Tuning the interface of a minibinder against UmuC

The starting design is an 87-residue minibinder that lays its second and third helices against UmuC, of the error-prone, lesion bypass DNA polymerase V from Gammaproteobacteria. All structures and outcomes here are computed predictions, plausible but untested by experiment.

Target sequence: MPVFALVDCNNFYASCEKLFRPDLKDTPVVVLSNNDGCVVARSREAKLLGIKMGVPVFQIKAEMQRHGILAFSSNYALYADLSSRVMRTLEEMAPRVEVYSIDEAFLDLTGIESAISLVEFGQKVRERIGHWIGITVCVGIAPTKTLAKLANHAAKKYPATQGVVDLTNPDRQRRLLALVPVDDVWGVGRRLSKRLNALGITTALDLANASPRAIRDQFS

Starting design: GKESEKRELRKKGKSEEDIFILDTFAKYTVLYLRGKAKNEGRKVTKEELEEYAKIIFENFKDLFKEFTLEEFIELALAYLEYLDKQD

Backbone model:
Amino acid sequence: MPVFALVDCNNFYASCEKLFRPDLKDTPVVVLSNNDGCVVARSREAKLLGIKMGVPVFQIKAEMQRHGILAFSSNYALYADLSSRVMRTLEEMAPRVEVYSIDEAFLDLTGIESAISLVEFGQKVRERIGHWIGITVCVGIAPTKTLAKLANHAAKKYPATQGVVDLTNPDRQRRLLALVPVDDVWGVGRRLSKRLNALGITTALDLANASPRAIRDQFS
Amino acid sequence: GKESEKRELRKKGKSEEDIFILDTFAKYTVLYLRGKAKNEGRKVTKEELEEYAKIIFENFKDLFKEFTLEEFIELALAYLEYLDKQD
Repeated sequence: MPVFALVDCNNFYASCEKLFRPDLKDTPVVVLSNNDGCVVARSREAKLLGIKMGVPVFQIKAEMQRHGILAFSSNYALYADLSSRVMRTLEEMAPRVEVYSIDEAFLDLTGIESAISLVEFGQKVRERIGHWIGITVCVGIAPTKTLAKLANHAAKKYPATQGVVDLTNPDRQRRLLALVPVDDVWGVGRRLSKRLNALGITTALDLANASPRAIRDQFS
Repeated sequence: GKESEKRELRKKGKSEEDIFILDTFAKYTVLYLRGKAKNEGRKVTKEELEEYAKIIFENFKDLFKEFTLEEFIELALAYLEYLDKQD
């Protein structure tokens, strides 16, 4: 059975900026595109304040002043270096690493489950990246990449997971899918989500139970 | 340079893991300050880097137990010189 892990750096650009700024530990921060001044990353605190991804900074200046939100221009040299160090560390820990983006990588863990608990491996990844680089990651483990994305989403959303979710167990997979809105499924955009909702498909579980063709198109 | 500084640390018996951590944060400190300075239309000074490196070292000193502040500052200064030459 295939086993994939998605390793995703939490609030990556914002975390890079805050790592340097111990005085900003609890401060809400946003990172802006250098092209158009739109929000491209939000710290956890900024998300909790309702700051929307992609909003132009001019539209939120009053909210920023009211809540003490700080804005940073993007420092891609810093982010690229941190990403490279994260990816190199993962390559030392896993047999096969597929870099997906600057802050995400898939690990092929097929076969290691006979030697170590998958959750324990995920915690070792979190501990190693946190210790060596200072960045917090979440780990989603599943038989497919799409399910690993969902597992990672849950790992970020639910503190009780301690940042690692393993969906290789079918009962745990089913329970999680029932809680995930369909618009949170990787590959389901706003237009598709609206169409699915109109058909009574509102959760990831509803989508998984629907047409096999729809499943195949979303979970290659 | 930065590679010379890392070779000296290896001669002192520091582990590759500890050197990787020190190197990561030293380069990181420099990249952060250079990004800030670029947005302000100026260059990072050695004095600014040394002062900020003290703050970073103290905040993360549990990670740097095997190193001195001087070792961290010297590696950071080597990175500043190296990166300034790349621009």

Helix 2 makes most of the contacts. At one end, binder E17, F20 and I21 gather around target W132. In the middle, binder D23 and K27 form salt bridges with target R85 and D81, respectively, and farther along, binder Y28 and L31 rest against target L78 and its neighbours. Helix 3 covers target L19, F20 and P22. Both chains have an F20, and mutations always refer to the binder.

The first candidate, I56Y, leaves the modelled interface about the same. Tyrosine lies against target F20 just as isoleucine does, so the larger ring seems to add little to an existing hydrophobic contact. The starting design is retained.

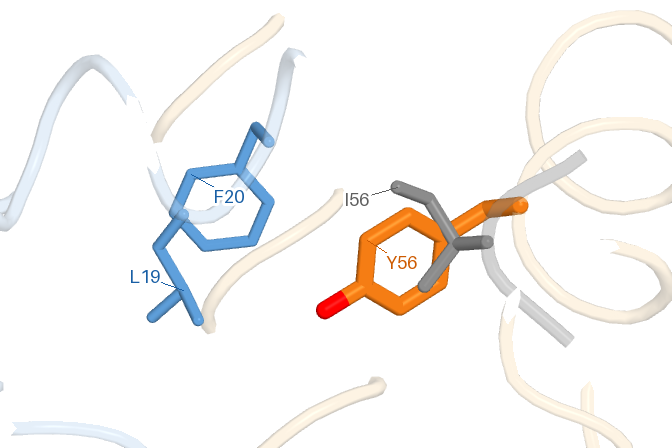
I56Y beside target L19 and F20, with the old side chain in gray, the new one in orange and target residues in blue. In every panel, a dashed line is a polar contact in that particular model; the discussion ignores those that don't recur across predictions.

With E17L, the modelled interface deteriorates. Glutamate leans on target W132, whereas the leucine variant cannot be placed reliably, so its contacts are unknown. A side chain with a polar tip may suit this site better than a purely hydrophobic one.

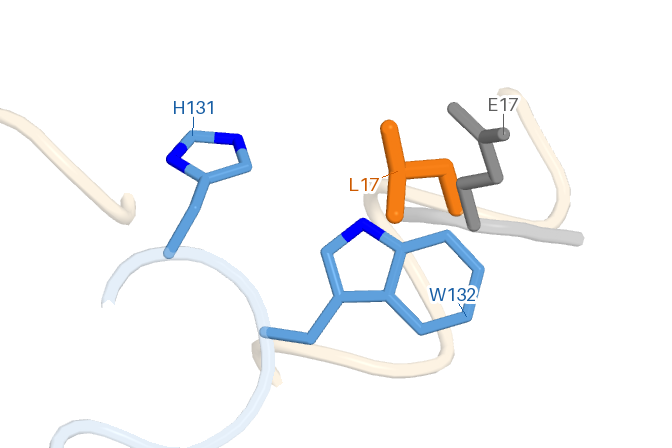
E17L beside target H131 and W132.

N39S makes no appreciable difference to the modelled interface. Asparagine only grazes S73 on a target strand, and the shorter serine makes no lasting contact. There was probably little to lose.

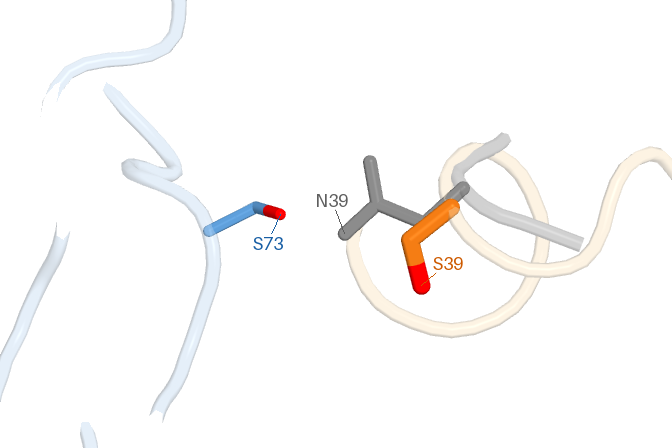
N39S near target S73.

Next comes Y28F, and the modelled interface improves greatly. Tyrosine, midway along helix 2, contacts target L19, F20, L78 and L82. Phenylalanine gives up L19, keeps the others and adds target D81, R85 and I133. Removing the hydroxyl likely lets the ring settle into a tight, largely hydrophobic site, where burying a polar group is costly. This becomes the best design so far.

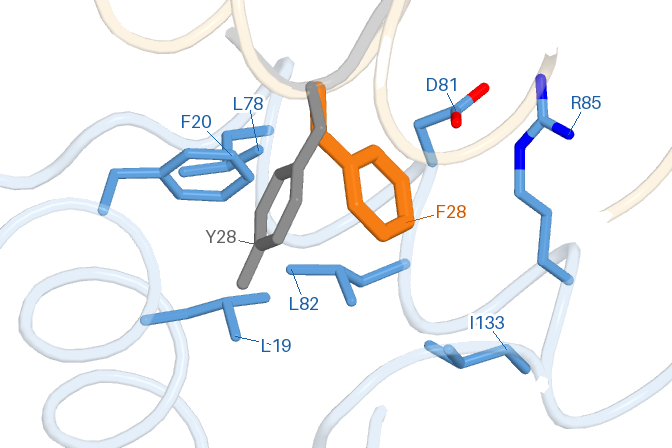
Y28F among target L19, F20, L78, D81, L82, R85 and I133.

Under I21V/N59D, the modelled interface deteriorates sharply. Valine preserves isoleucine's contact with target W132, but aspartate on helix 3 scarcely reaches target P22, against which asparagine rested. A charge beside that nonpolar ring may be unfavorable, although the pairing prevents blaming either mutation alone.

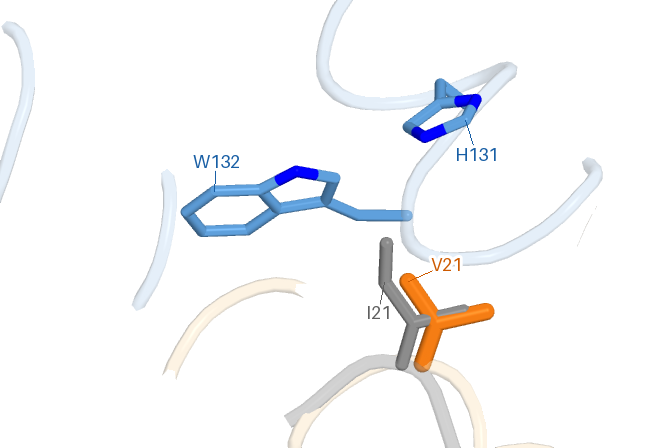
I21V beside target H131 and W132.

The modelled interface deteriorates severely with L31F. Leucine fits against target A77, L78 and D81, while its backbone hydrogen-bonds to target N75. The phenylalanine variant has no dependable placement. A plausible reading is that this site cannot accommodate a larger, rigid ring.

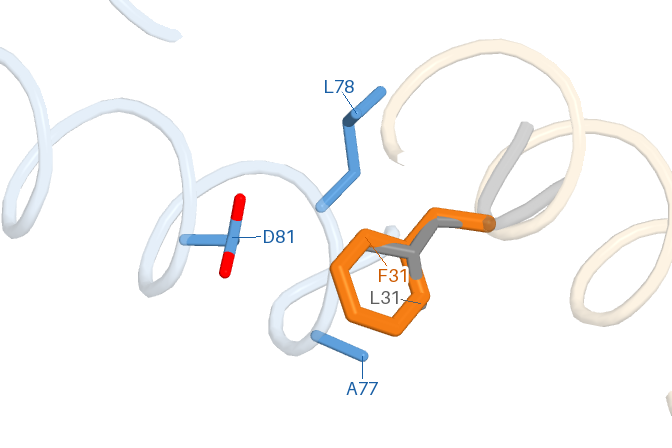
L31F, laid onto the earlier design's pose, beside target A77, L78 and D81.

F25K/L63N leaves the modelled interface essentially level. At position 25, packing against target I133 gives way to a hydrogen bond with its backbone and contact with target F20. At position 63, packing against target H131 becomes hydrogen bonding. The new polar bonds may only repay the cost of shedding water, and the pair is not kept.

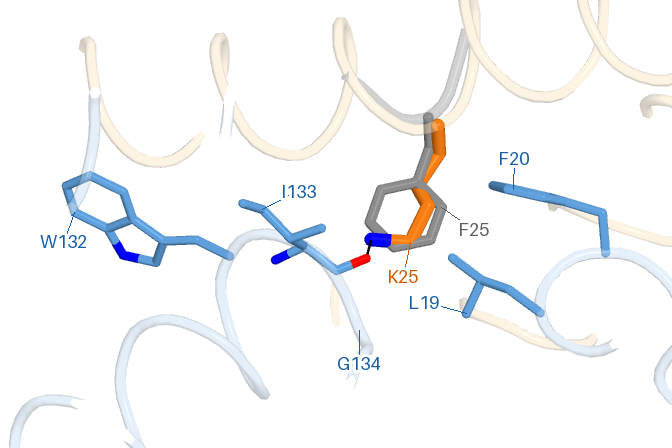
F25K among target L19, F20, W132, I133 and G134.

With D23Q/F25W, the modelled interface deteriorates markedly. Neutral glutamine loses aspartate's salt bridge to target R85. Tryptophan trades phenylalanine's contact with target I133 for target L19, F20 and a hydrogen bond to the W132 backbone, while binder F60 loses target L19. The missing charge pair, the added bulk or both could be responsible.

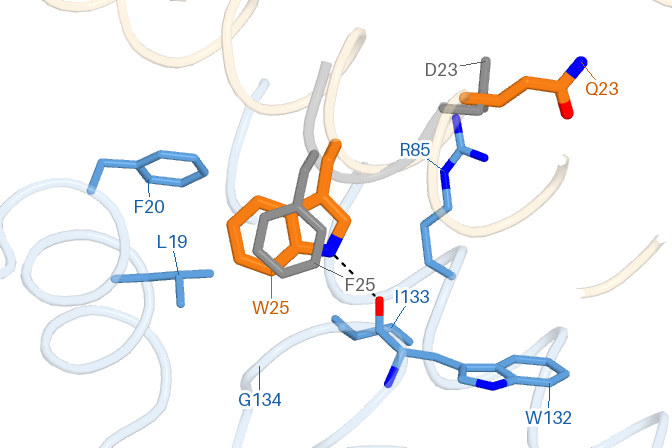
D23Q/F25W with target L19, F20, R85, W132 and I133.

The next candidate carries K2E, and the modelled interface deteriorates greatly. This helix 1 lysine has no stable contact with the target, and the variant's position on the target is uncertain. The mutation reverses a charge, but the contacts do not explain the result.

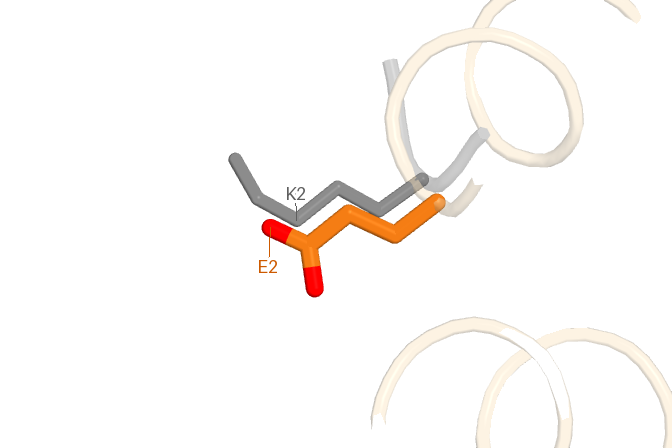
K2E, with no target residue close enough to be drawn.

N59Y/F60Y improves the modelled interface. On helix 3, Y59 maintains the contact with target P22, while Y60 still lies against target L19 and adds a hydrogen bond to its backbone. Binder F25 and F28 also gain contact with L19, though binder L63 leaves target H131. Aromatic rings often pair well with proline, and the new bond may help, but neither mutation is tested alone. Both join Y28F in the best design so far.

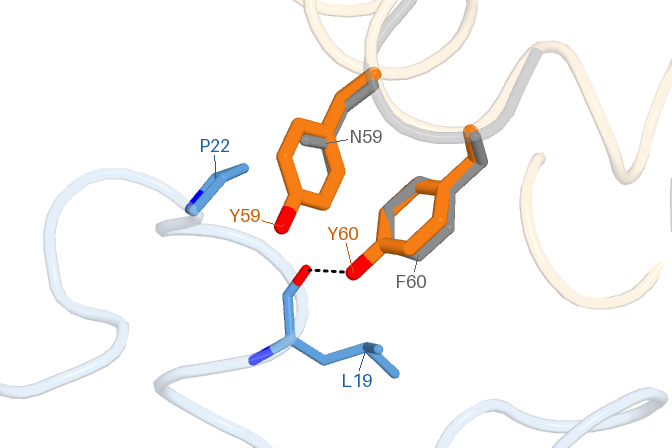
N59Y/F60Y beside target L19 and P22.

With F28G, the modelled interface improves. The ring's broad contacts disappear, and glycine only skims target F20 and L78. Its neighbours gain, however: binder F20 and T24 now reach target I133, and binder F25 reaches target F20. Together with Y28F, this suggests that bulk at position 28 keeps helix 2 from seating closely, and that relieving it outweighs glycine's usual cost in a helix. G28 is carried forward.

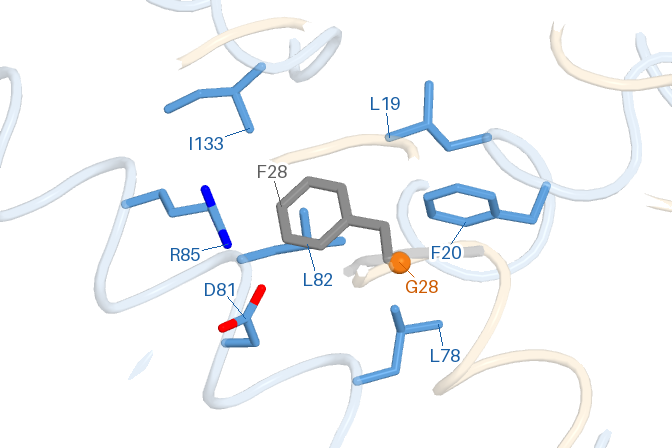
F28G among target L19, F20, L78, D81, L82, R85 and I133.

Against this new best design so far, F25V leaves the modelled interface about as good. Phenylalanine touches target L19, F20 and I133, whereas valine hardly meets F20, and binder Y60 stops packing against L19. A new hydrogen bond from binder E17 to target H131 may partly compensate. F25 stays.

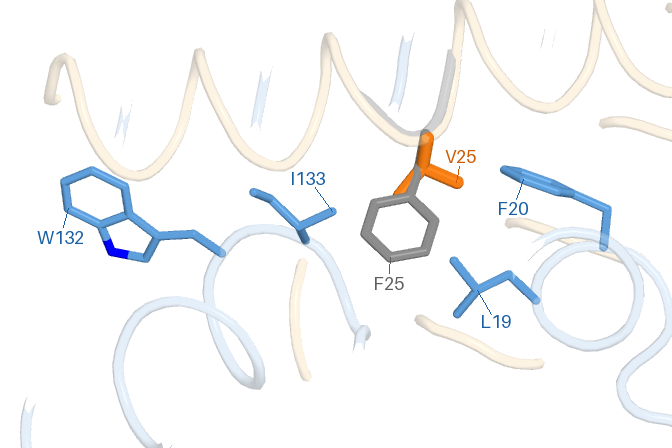
F25V near target L19, F20, W132 and I133.

The modelled interface holds steady with E50K. Neither side chain at this helix 3 position engages the target consistently, which probably explains why the charge reversal is tolerated.

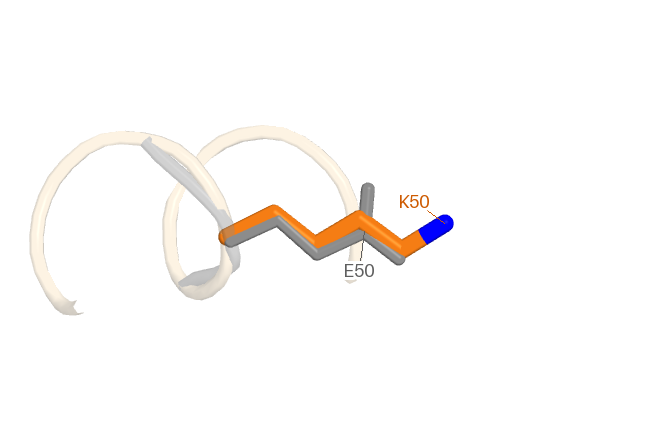
E50K, with no target residue near enough to show.

I21P has little net effect on the modelled interface. Proline retains isoleucine's contact with target W132 but not H131, and binder E17 loses its hydrogen bond to W132. Proline usually disrupts helices, so this tolerance should not be generalized, and the mutation is not adopted.

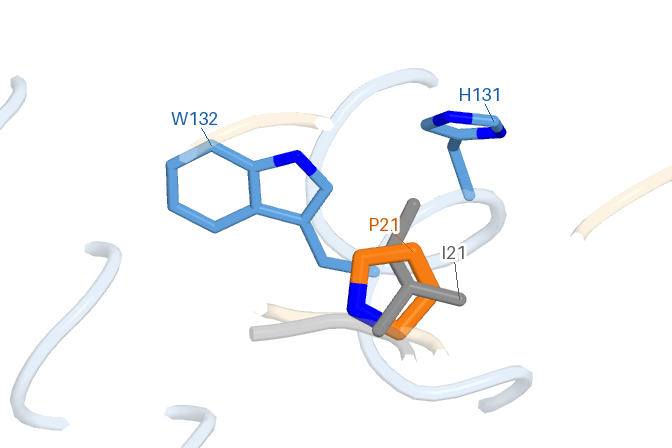
I21P beside target H131 and W132.

After Y59L, the modelled interface is much the same. Leucine takes over the contact with target P22, though binder F25 loses target F20. An aromatic ring therefore seems unnecessary for covering this proline, but with no gain, Y59 remains.

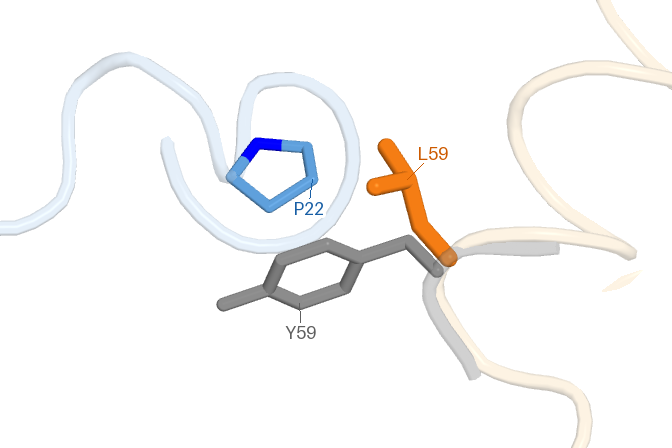
Y59L beside target P22.

E17Y/T29Y produces no clear change in the modelled interface. Y17 rests on target W132 without glutamate's hydrogen bond, and Y29 lies against target F20, which threonine only brushed. Meanwhile binder I21, F25 and Y60 each lose some packing. Gains and losses appear to cancel, and the pair is set aside.

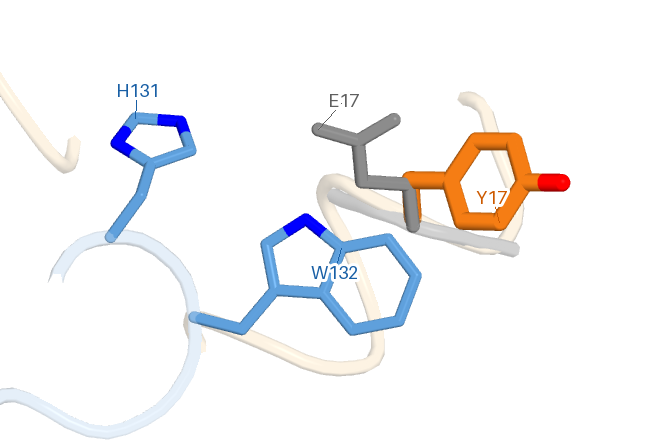
E17Y beside target H131 and W132.

With G35Y/Y52L, the modelled interface neither improves nor deteriorates appreciably. Where glycine just approached target N75, tyrosine spreads over target S73, S74 and N75 and hydrogen-bonds to N34, S73 and the S74 backbone. Leucine at position 52, however, loses tyrosine's hydrogen bond to the backbone of target F20. One change may offset the other, and neither is kept.

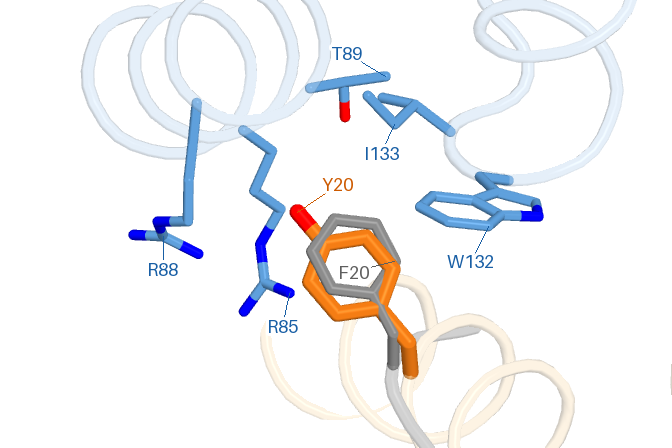
F20Y beside target R85, R88, T89, W132 and I133.

The single mutation F20Y, which comes just before G35Y/Y52L in the series and is made from the same parent, also leaves the modelled interface about level. Tyrosine keeps phenylalanine's contacts with target R85 and W132 but loses I133. The shared ring seems to do the work, and binder F20 stays.

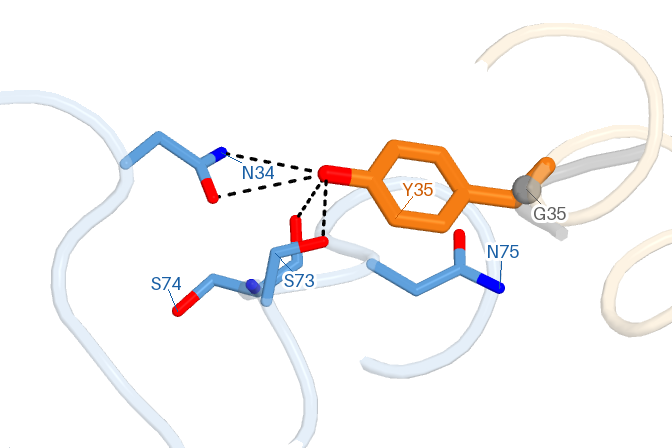
G35Y beside target N34, S73, S74 and N75.

The best design overall is Y28G/N59Y/F60Y relative to the start. Its modelled interface is greatly improved and is predicted with confidence.

Final design: GKESEKRELRKKGKSEEDIFILDTFAKGTVLYLRGKAKNEGRKVTKEELEEYAKIIFEYYKDLFKEFTLEEFIELALAYLEYLDKQD

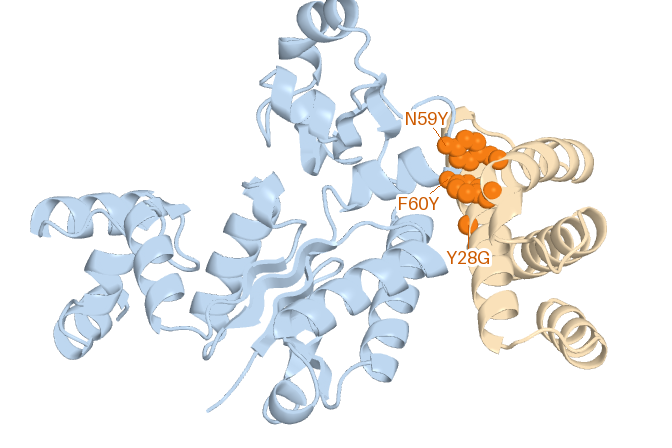
The whole final complex, with the target in pale blue, the binder in pale orange and side chains that differ from the start as orange spheres.

Against this target, the predictions favor a closely seated helix 2. Binder E17, an aromatic ring at position 20 and a nonpolar residue at 21 surround target W132. Binder D23 and T24 engage target R85, K27 pairs with target D81, and leucine at 31 fits against target A77 and L78. At position 28, less bulk does better: glycine ranks above phenylalanine, and phenylalanine well above tyrosine. Along target L19 to P22, the favored design combines hydrophobic cover with hydrogen bonds from binder Y32, Y52 and Y60, and either tyrosine or leucine serves at 59.

The predictions disfavor leucine at 17, phenylalanine at 31, the pairs I21V/N59D and D23Q/F25W, and, for unexplained reasons, glutamate at 2. Overall, they favor side chains that let their neighbours fit, even when those side chains make fewer contacts of their own.